Mutating a minibinder against an Lcl C-terminal domain-containing protein

The target was an Lcl C-terminal domain-containing protein from Gammaproteobacteria.

Target sequence: MMRKIPLFLTLASFALVVQSHATYAETCSAQCVSELQERVASLEKRLAALEAWVHNRYIDNGDGTVTDNRTGLVWLKNANCFGKQDWQTAMQSAAKLADGQCGLNEGSRRGVWRLPTLEELEAMIGTKYYMPMLSNAAGTGHWTEGDAFSNVQSDSYWTSSTEEGLFGSSFLSASWSLNLEQSSRAFGSKEIPAYVWPVRRKVDGNEPVWRATDSK

Starting binder: SILFRIQEFERDGEPHFGLYFAELDDDELHGRLYRIYDRDGRLLSERGPAPANPAVQAVFDALIARALAE

Predicted complex (target, then binder):
Amino acid sequence: MMRKIPLFLTLASFALVVQSHATYAETCSAQCVSELQERVASLEKRLAALEAWVHNRYIDNGDGTVTDNRTGLVWLKNANCFGKQDWQTAMQSAAKLADGQCGLNEGSRRGVWRLPTLEELEAMIGTKYYMPMLSNAAGTGHWTEGDAFSNVQSDSYWTSSTEEGLFGSSFLSASWSLNLEQSSRAFGSKEIPAYVWPVRRKVDGNEPVWRATDSK
Amino acid sequence: SILFRIQEFERDGEPHFGLYFAELDDDELHGRLYRIYDRDGRLLSERGPAPANPAVQAVFDALIARALAE
Repeated sequence: MMRKIPLFLTLASFALVVQSHATYAETCSAQCVSELQERVASLEKRLAALEAWVHNRYIDNGDGTVTDNRTGLVWLKNANCFGKQDWQTAMQSAAKLADGQCGLNEGSRRGVWRLPTLEELEAMIGTKYYMPMLSNAAGTGHWTEGDAFSNVQSDSYWTSSTEEGLFGSSFLSASWSLNLEQSSRAFGSKEIPAYVWPVRRKVDGNEPVWRATDSK
Repeated sequence: SILFRIQEFERDGEPHFGLYFAELDDDELHGRLYRIYDRDGRLLSERGPAPANPAVQAVFDALIARALAE
């Protein structure tokens, strides 16, 4: 069984390998070796990034968004762009979110971002963690600032999930929120302030920048 | 304003549910009630004043039923 050749050969190791294969038609100059070493380092970096993309729980897209690899949903990287808001304002803040706001530079238009459902927010967090209930990007440990998300609050986040029809017409206007300190659901009056974490589908962010100049 | 909160925890390896009820008036909490239920939905303990509104009890029952179904 043939063994894979390591991609990270040192200059001295590469030069020795070239010399031990003396049957080659030509030798590699010092500048040739240096260029190959730079290419190997670049390829190793790209391979590590690809492996992270395949295996990480969250992917920081570098454009103000984070993809949850488990669900395929795309979340705003800044989990506290809007502070605490009542439910109606939170719904509007998510709906009005667009490219150029909250660190976004991925070309999204108003109307593609929304509050998550309770189920979507529960699926995005990590049940092994608390304060907040979130892992790092690799999914190997507790969240740290910027890996992958920023400004995550160990407090309640609004969802779009309501119980209209379940509790009858006389019940208070209320919606679900999720507290990220320890996984606890709250069903409470929509005037209570809570944090806002917008989400969208992956396809809603693939529009070219030129679309933003159409007639508007 | 009212708030219901569900917390899940284990006691002696068995799942339990905590239900919290609060009333908020001008951002101040009033009338805190806390109940602990077992996995079968039986009320094991209760702390705090009883809610005046019977609709609050119906919401507790519905929230517990949902938690047990999950």

Every structure and binding outcome described here was computed rather than measured.

Round 1. The first mutations were I2L+R5E. Binder loop residue I2 lay against target F171 and L172 and shared backbone hydrogen bonds with S189. R5, on the binder's first strand, hydrogen-bonded to target S184 and touched A186. Predicted affinity hardly changed, so the starting binder remained the working design. The pose shifted, with E5 meeting target A186, G188 and I192. Binder F4 and I6 lost their backbone bonds, but new packing by F4 may have compensated.

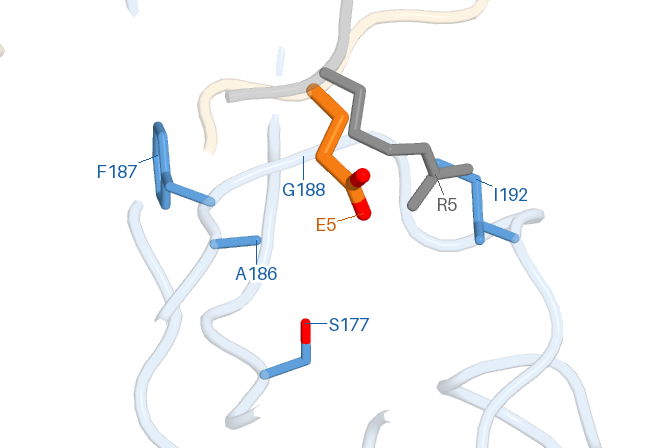
R5E near target A186, G188 and I192, with the old binder laid onto the new pose, the old side chain gray, the new one orange and target residues blue. Throughout, dashed lines are the polar contacts of just the one model drawn; the text counts only contacts that most of the models share.

Round 2. I2L+L3H paired the same leucine with a change at binder L3, which rested on target I192. The pair was expected to hurt and was dropped. No reliable pose emerged. Since I2L had been tolerated alongside R5E, the more polar histidine was the likelier cause.

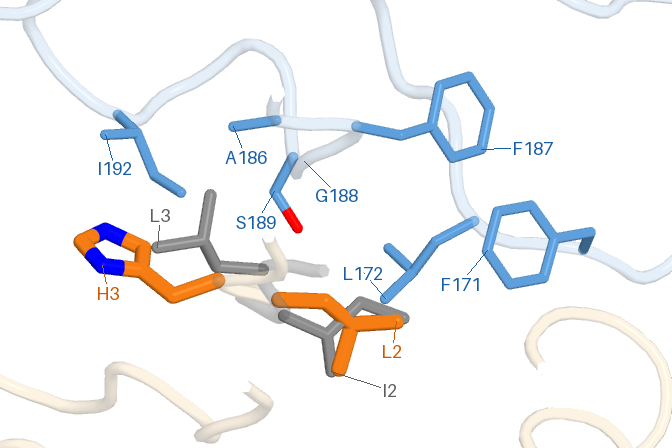
I2L+L3H laid onto the earlier pose, near target F171, L172, S189 and I192.

Round 3. F4M+L63I altered two hydrophobic residues. Binder F4 packed against target F187 and bonded to its backbone, while L63, on the binder's helix, touched target W176. The modelled interaction got weaker, and the variant was discarded. Its placement was uncertain, but these aromatic partners may have needed particular shapes as well as hydrophobicity.

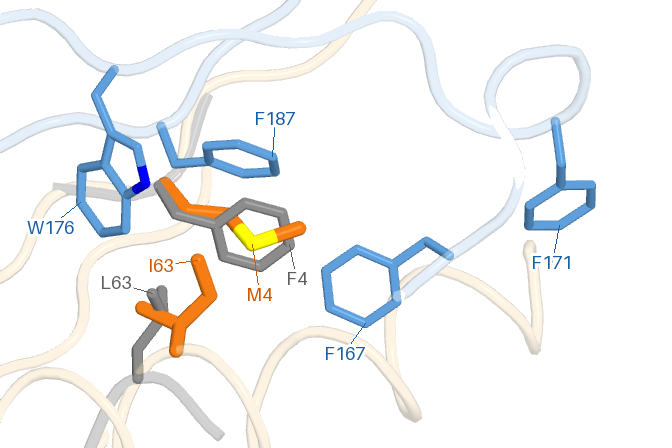
F4M+L63I with target F167, F171, W176 and F187.

Round 4. In R5V+A62L, the binder residues replaced were R5, beside target S184 and A186, and helix residue A62, against target F167. No real change in affinity was expected, and the working design stayed. V5 only grazed the target, whereas L62 reached target E163, L166 and F167. A loss and a gain may have cancelled.

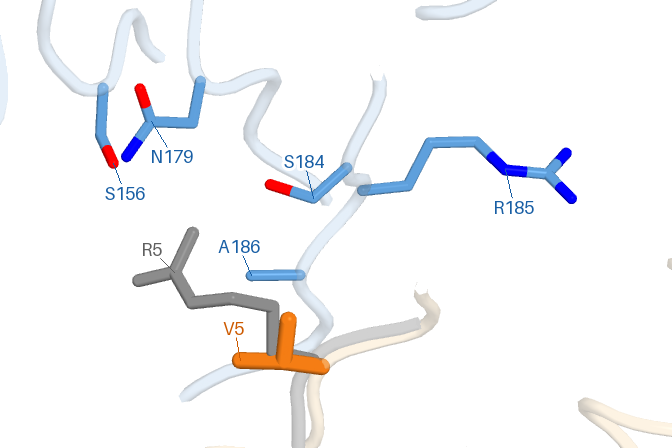
R5V beside target S184, R185 and A186.

Round 5. Next came L3G+I6E. Binder L3 touched target I192, and I6 packed on target W176 while pairing with the backbone of R185. This was expected to reduce affinity sharply and was rejected. The binder could not be placed with confidence. Plausibly, glycine loosened the loop, or glutamate's charge suited the tryptophan surface poorly.

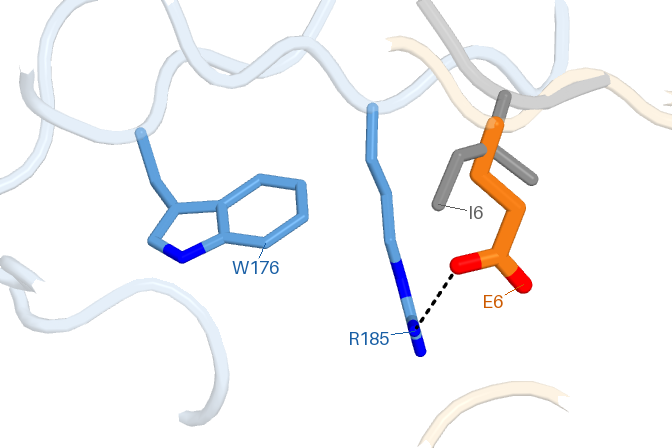
I6E with target W176 and R185.

Round 6. A55E+A67R lengthened two binder helix residues that had no steady target contact. The modelled interaction got stronger, and this became the working design. E55 packed on target F171. Binder F4 gained target L172, and binder R66 gained W176 and a salt bridge to E119. The added contacts may have outweighed R67's position near the like-charged target R185.

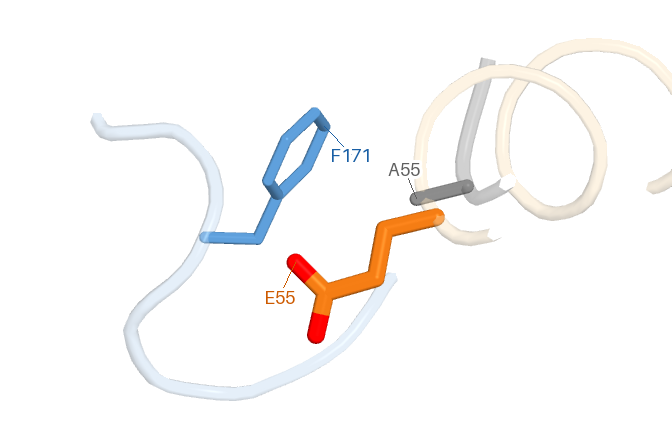
A55E beside target F171.

Round 7. G18I+L24P changed binder G18, on the second strand and clear of the target, and loop residue L24, which brushed target I192. The mutations were expected to help and were kept. Neither new side chain held a target contact, yet the pose shifted. Binder F4 switched its backbone pairing from target F187 to S189, and I6 now paired with F187. F4 also packed on target A174 and F187. The effect was probably indirect, perhaps through a stiffer binder fold.

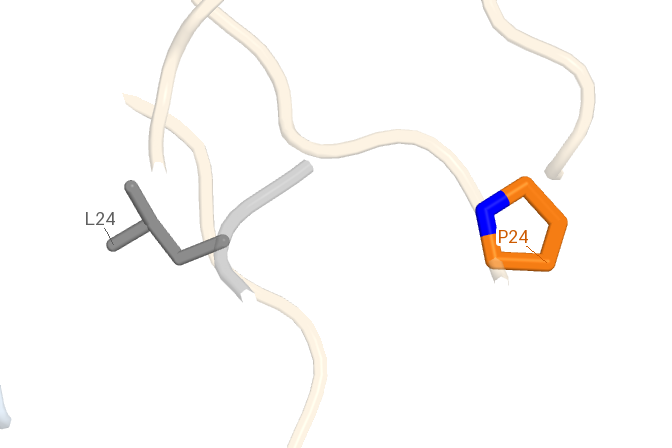
L24P, with the old binder laid onto the new pose and no target residue close enough to draw.

Round 8. F4Y+I6W enlarged two residues on the pairing strand. Binder F4 sat among target L172, A174, F187 and G188, and I6 bonded to the F187 backbone. The modelled interaction got much weaker, so neither was retained. Backbone pairing survived and W6 reached target W176 and F187, but Y4 lost L172 and F187, and binder E8 lost W176. The extra bulk or the tyrosine hydroxyl may have spoiled a close fit.

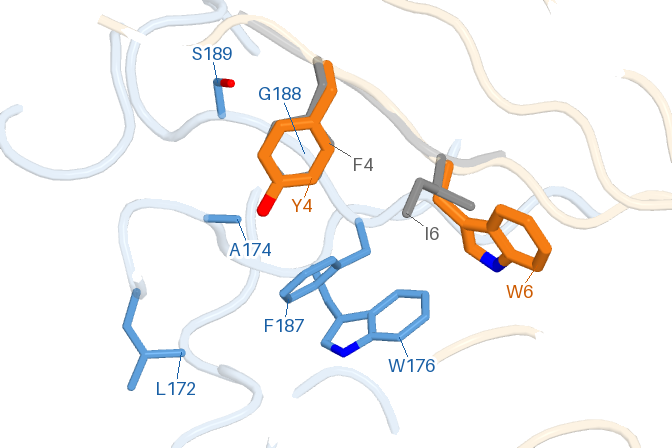
F4Y+I6W among target L172, A174, W176 and F187.

Round 9. I2E+R67M replaced binder I2, which touched target L172 and hydrogen-bonded to S189, and binder R67, near target R185. Affinity was expected to fall, and the working design stood. E2 barely reached target S189, M67 barely reached R185, and binder E8 again lost W176. Lost hydrophobic packing may have cost more than removing the charge repulsion gained.

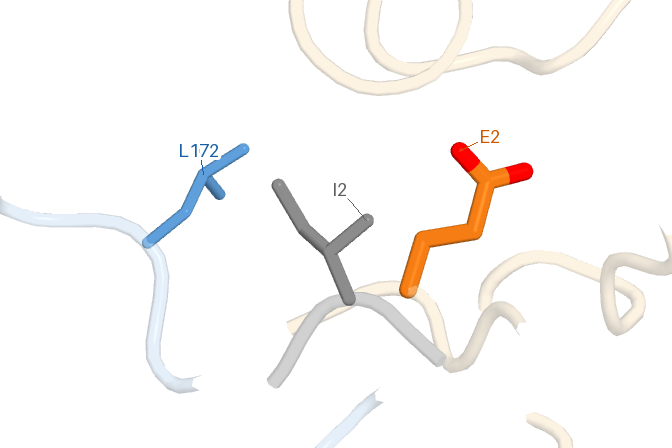
I2E beside target L172.

Round 10. P24L+R67A restored two original binder residues, replacing P24, which had no steady target contact, and R67, close to target R185. This was expected to hurt badly and was set aside. Neither restored residue contacted the target. Binder E70 gained a salt bridge to target R185, but I2 lost its bond to S189 and E8 its packing on W176 and R185. Proline, arginine or both may have supported the strand's placement.

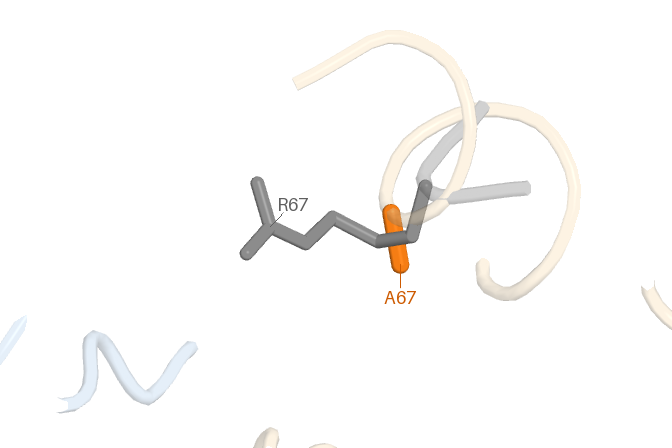
R67A, with the old binder laid onto the new pose and no target residue within drawing range.

Round 11. R5M+P15L changed binder R5, now against target A186 and I192, and P15, on the second strand away from the interface. Together they were expected to enhance affinity and were carried forward. M5 lay across target A186 and G188, while L15 made no steady contact. Uncharged methionine may have suited these small residues. Leucine may also have helped the strand by restoring the backbone NH that proline lacks.

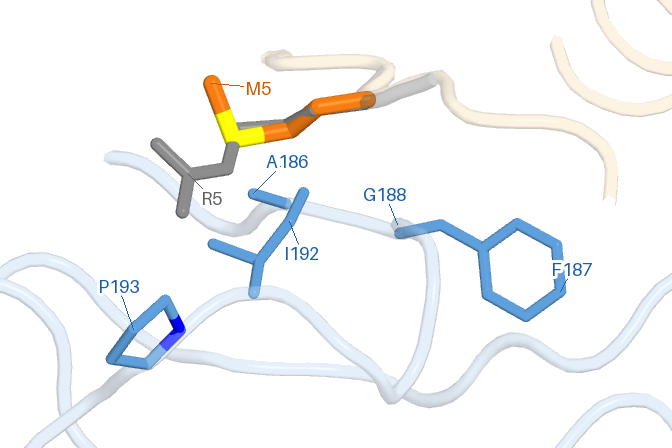
R5M near target A186, G188 and I192.

Round 12. Q7E+E55A involved binder Q7, hydrogen-bonded to target S184, and binder E55, against target F171. The modelled interaction was about as strong as before, and the working design was unchanged. E7 kept the hydrogen bond and A55 still touched F171, suggesting that the charge at position 55 was not essential.

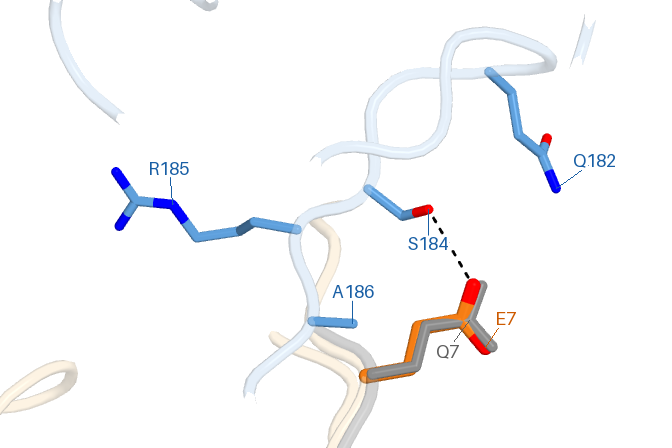
Q7E near target Q182, S184 and R185.

Round 13. S1K+E10D altered binder S1, hydrogen-bonded to target E191, and E10, a first-strand residue without steady contact. A large drop in affinity was expected, and the pair was abandoned. No dependable pose was found to explain it, although lysine might have seemed a natural partner for target E191.

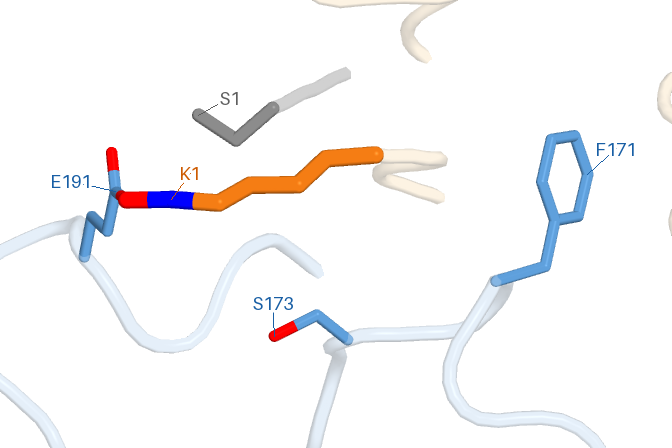
S1K with target F171, S173 and E191.

Round 14. F21E+G31Q put polar side chains on the binder's second and third strands, where neither old residue held a target contact. The modelled interaction got stronger, giving a new working design. Neither replacement engaged the target, and binder Q7 lost its packing on target S184 while keeping the hydrogen bond. The contacts did not explain the gain.

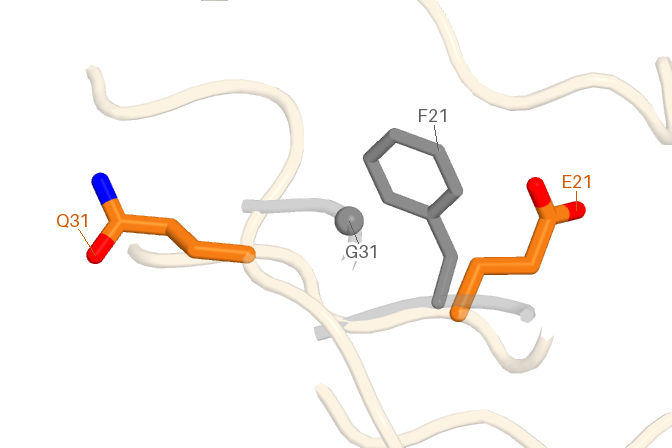
F21E+G31Q, with no target residue near enough to show.

Round 15. Q7D+E8I changed binder Q7, bonded to target S184, and E8, which packed on target W176 and R185 and formed both a salt bridge and a backbone pairing with R185. The expected effect was negligible, so the working design stayed. D7 lost the hydrogen bond and I8 the salt bridge, but I8 kept W176 and the backbone pairing, which perhaps mattered more.

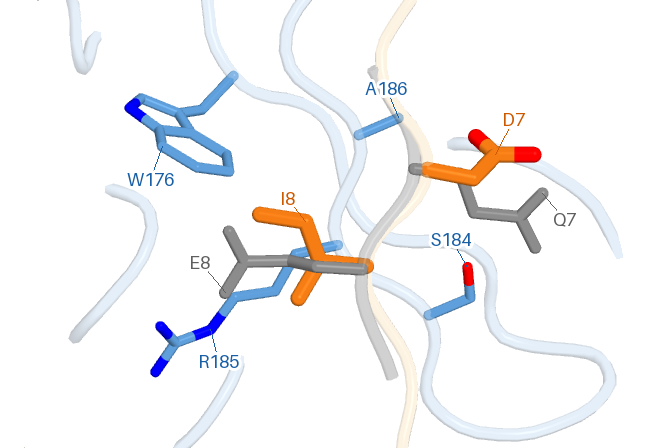
Q7D+E8I with target W176, S184, R185 and A186.

Round 16. Q7E+I36E revisited binder Q7, still bonded to target S184, and changed I36, on the third strand with no steady target contact. The combination was expected to reduce affinity and was not kept. E7 only skimmed the target, and binder M5 traded target G188 for I192. Because position 7 had tolerated acids twice, suspicion fell on I36E, which may have disturbed the fold.

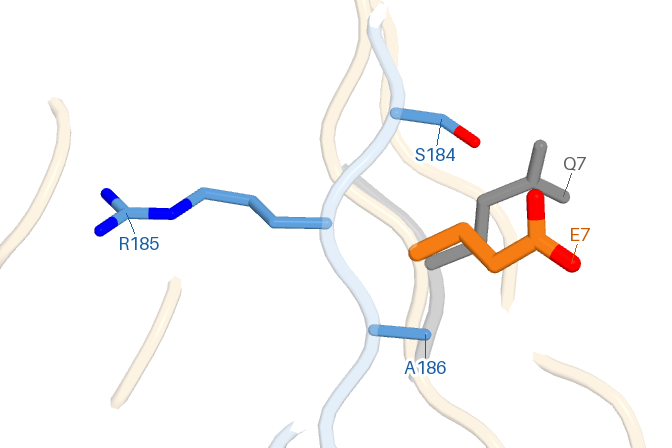
Q7E beside target S184, R185 and A186.

The best design came from round 14 and carried P15L+G18I+F21E+L24P+G31Q along with R5M+A55E+A67R. Its interface was confidently modelled, and it was expected to bind much more strongly than the starting binder.

Final binder: SILFMIQEFERDGELHFILYEAEPDDDELHQRLYRIYDRDGRLLSERGPAPANPEVQAVFDALIARRLAE

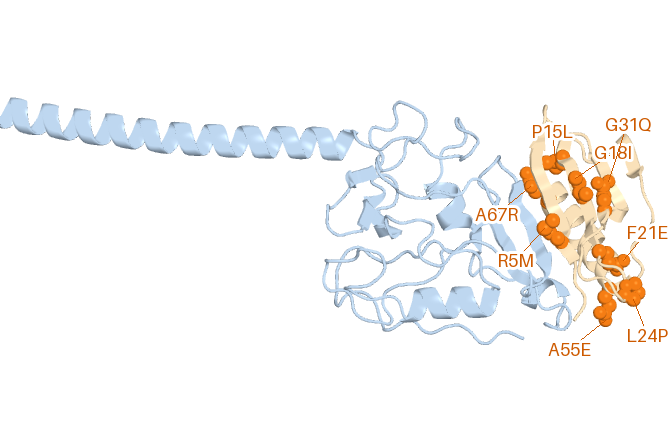
The final complex, with the target pale blue, the binder pale orange and side chains that differ from the start as orange spheres.

The predictions favored a binder strand paired with the target's, joining binder positions 4, 6 and 8 to the backbones of target S189, F187 and R185. They favored phenylalanine at 4 against target L172, A174 and F187, isoleucine at 6, and methionine at 5 over target A186 and G188. Position 8 could be glutamate or isoleucine, both of which reached target W176, and position 7 was fairly tolerant. On the binder's helix, hydrophobic V59 and L63 covered target F167, L172, W176 and F187, while R66 formed a salt bridge with E163. Position 55 touched target F171 as either glutamate or alanine.

The predictions disfavored pairs that enlarged positions 4 and 6, replaced F4 and L63, made position 2 or 6 acidic, or removed L3 or R67. S1K+E10D and the pair containing I36E were also unfavorable. Mutations always came in pairs, so these preferences remain tentative for any single residue, including those away from the interface that accompanied several of the predicted gains.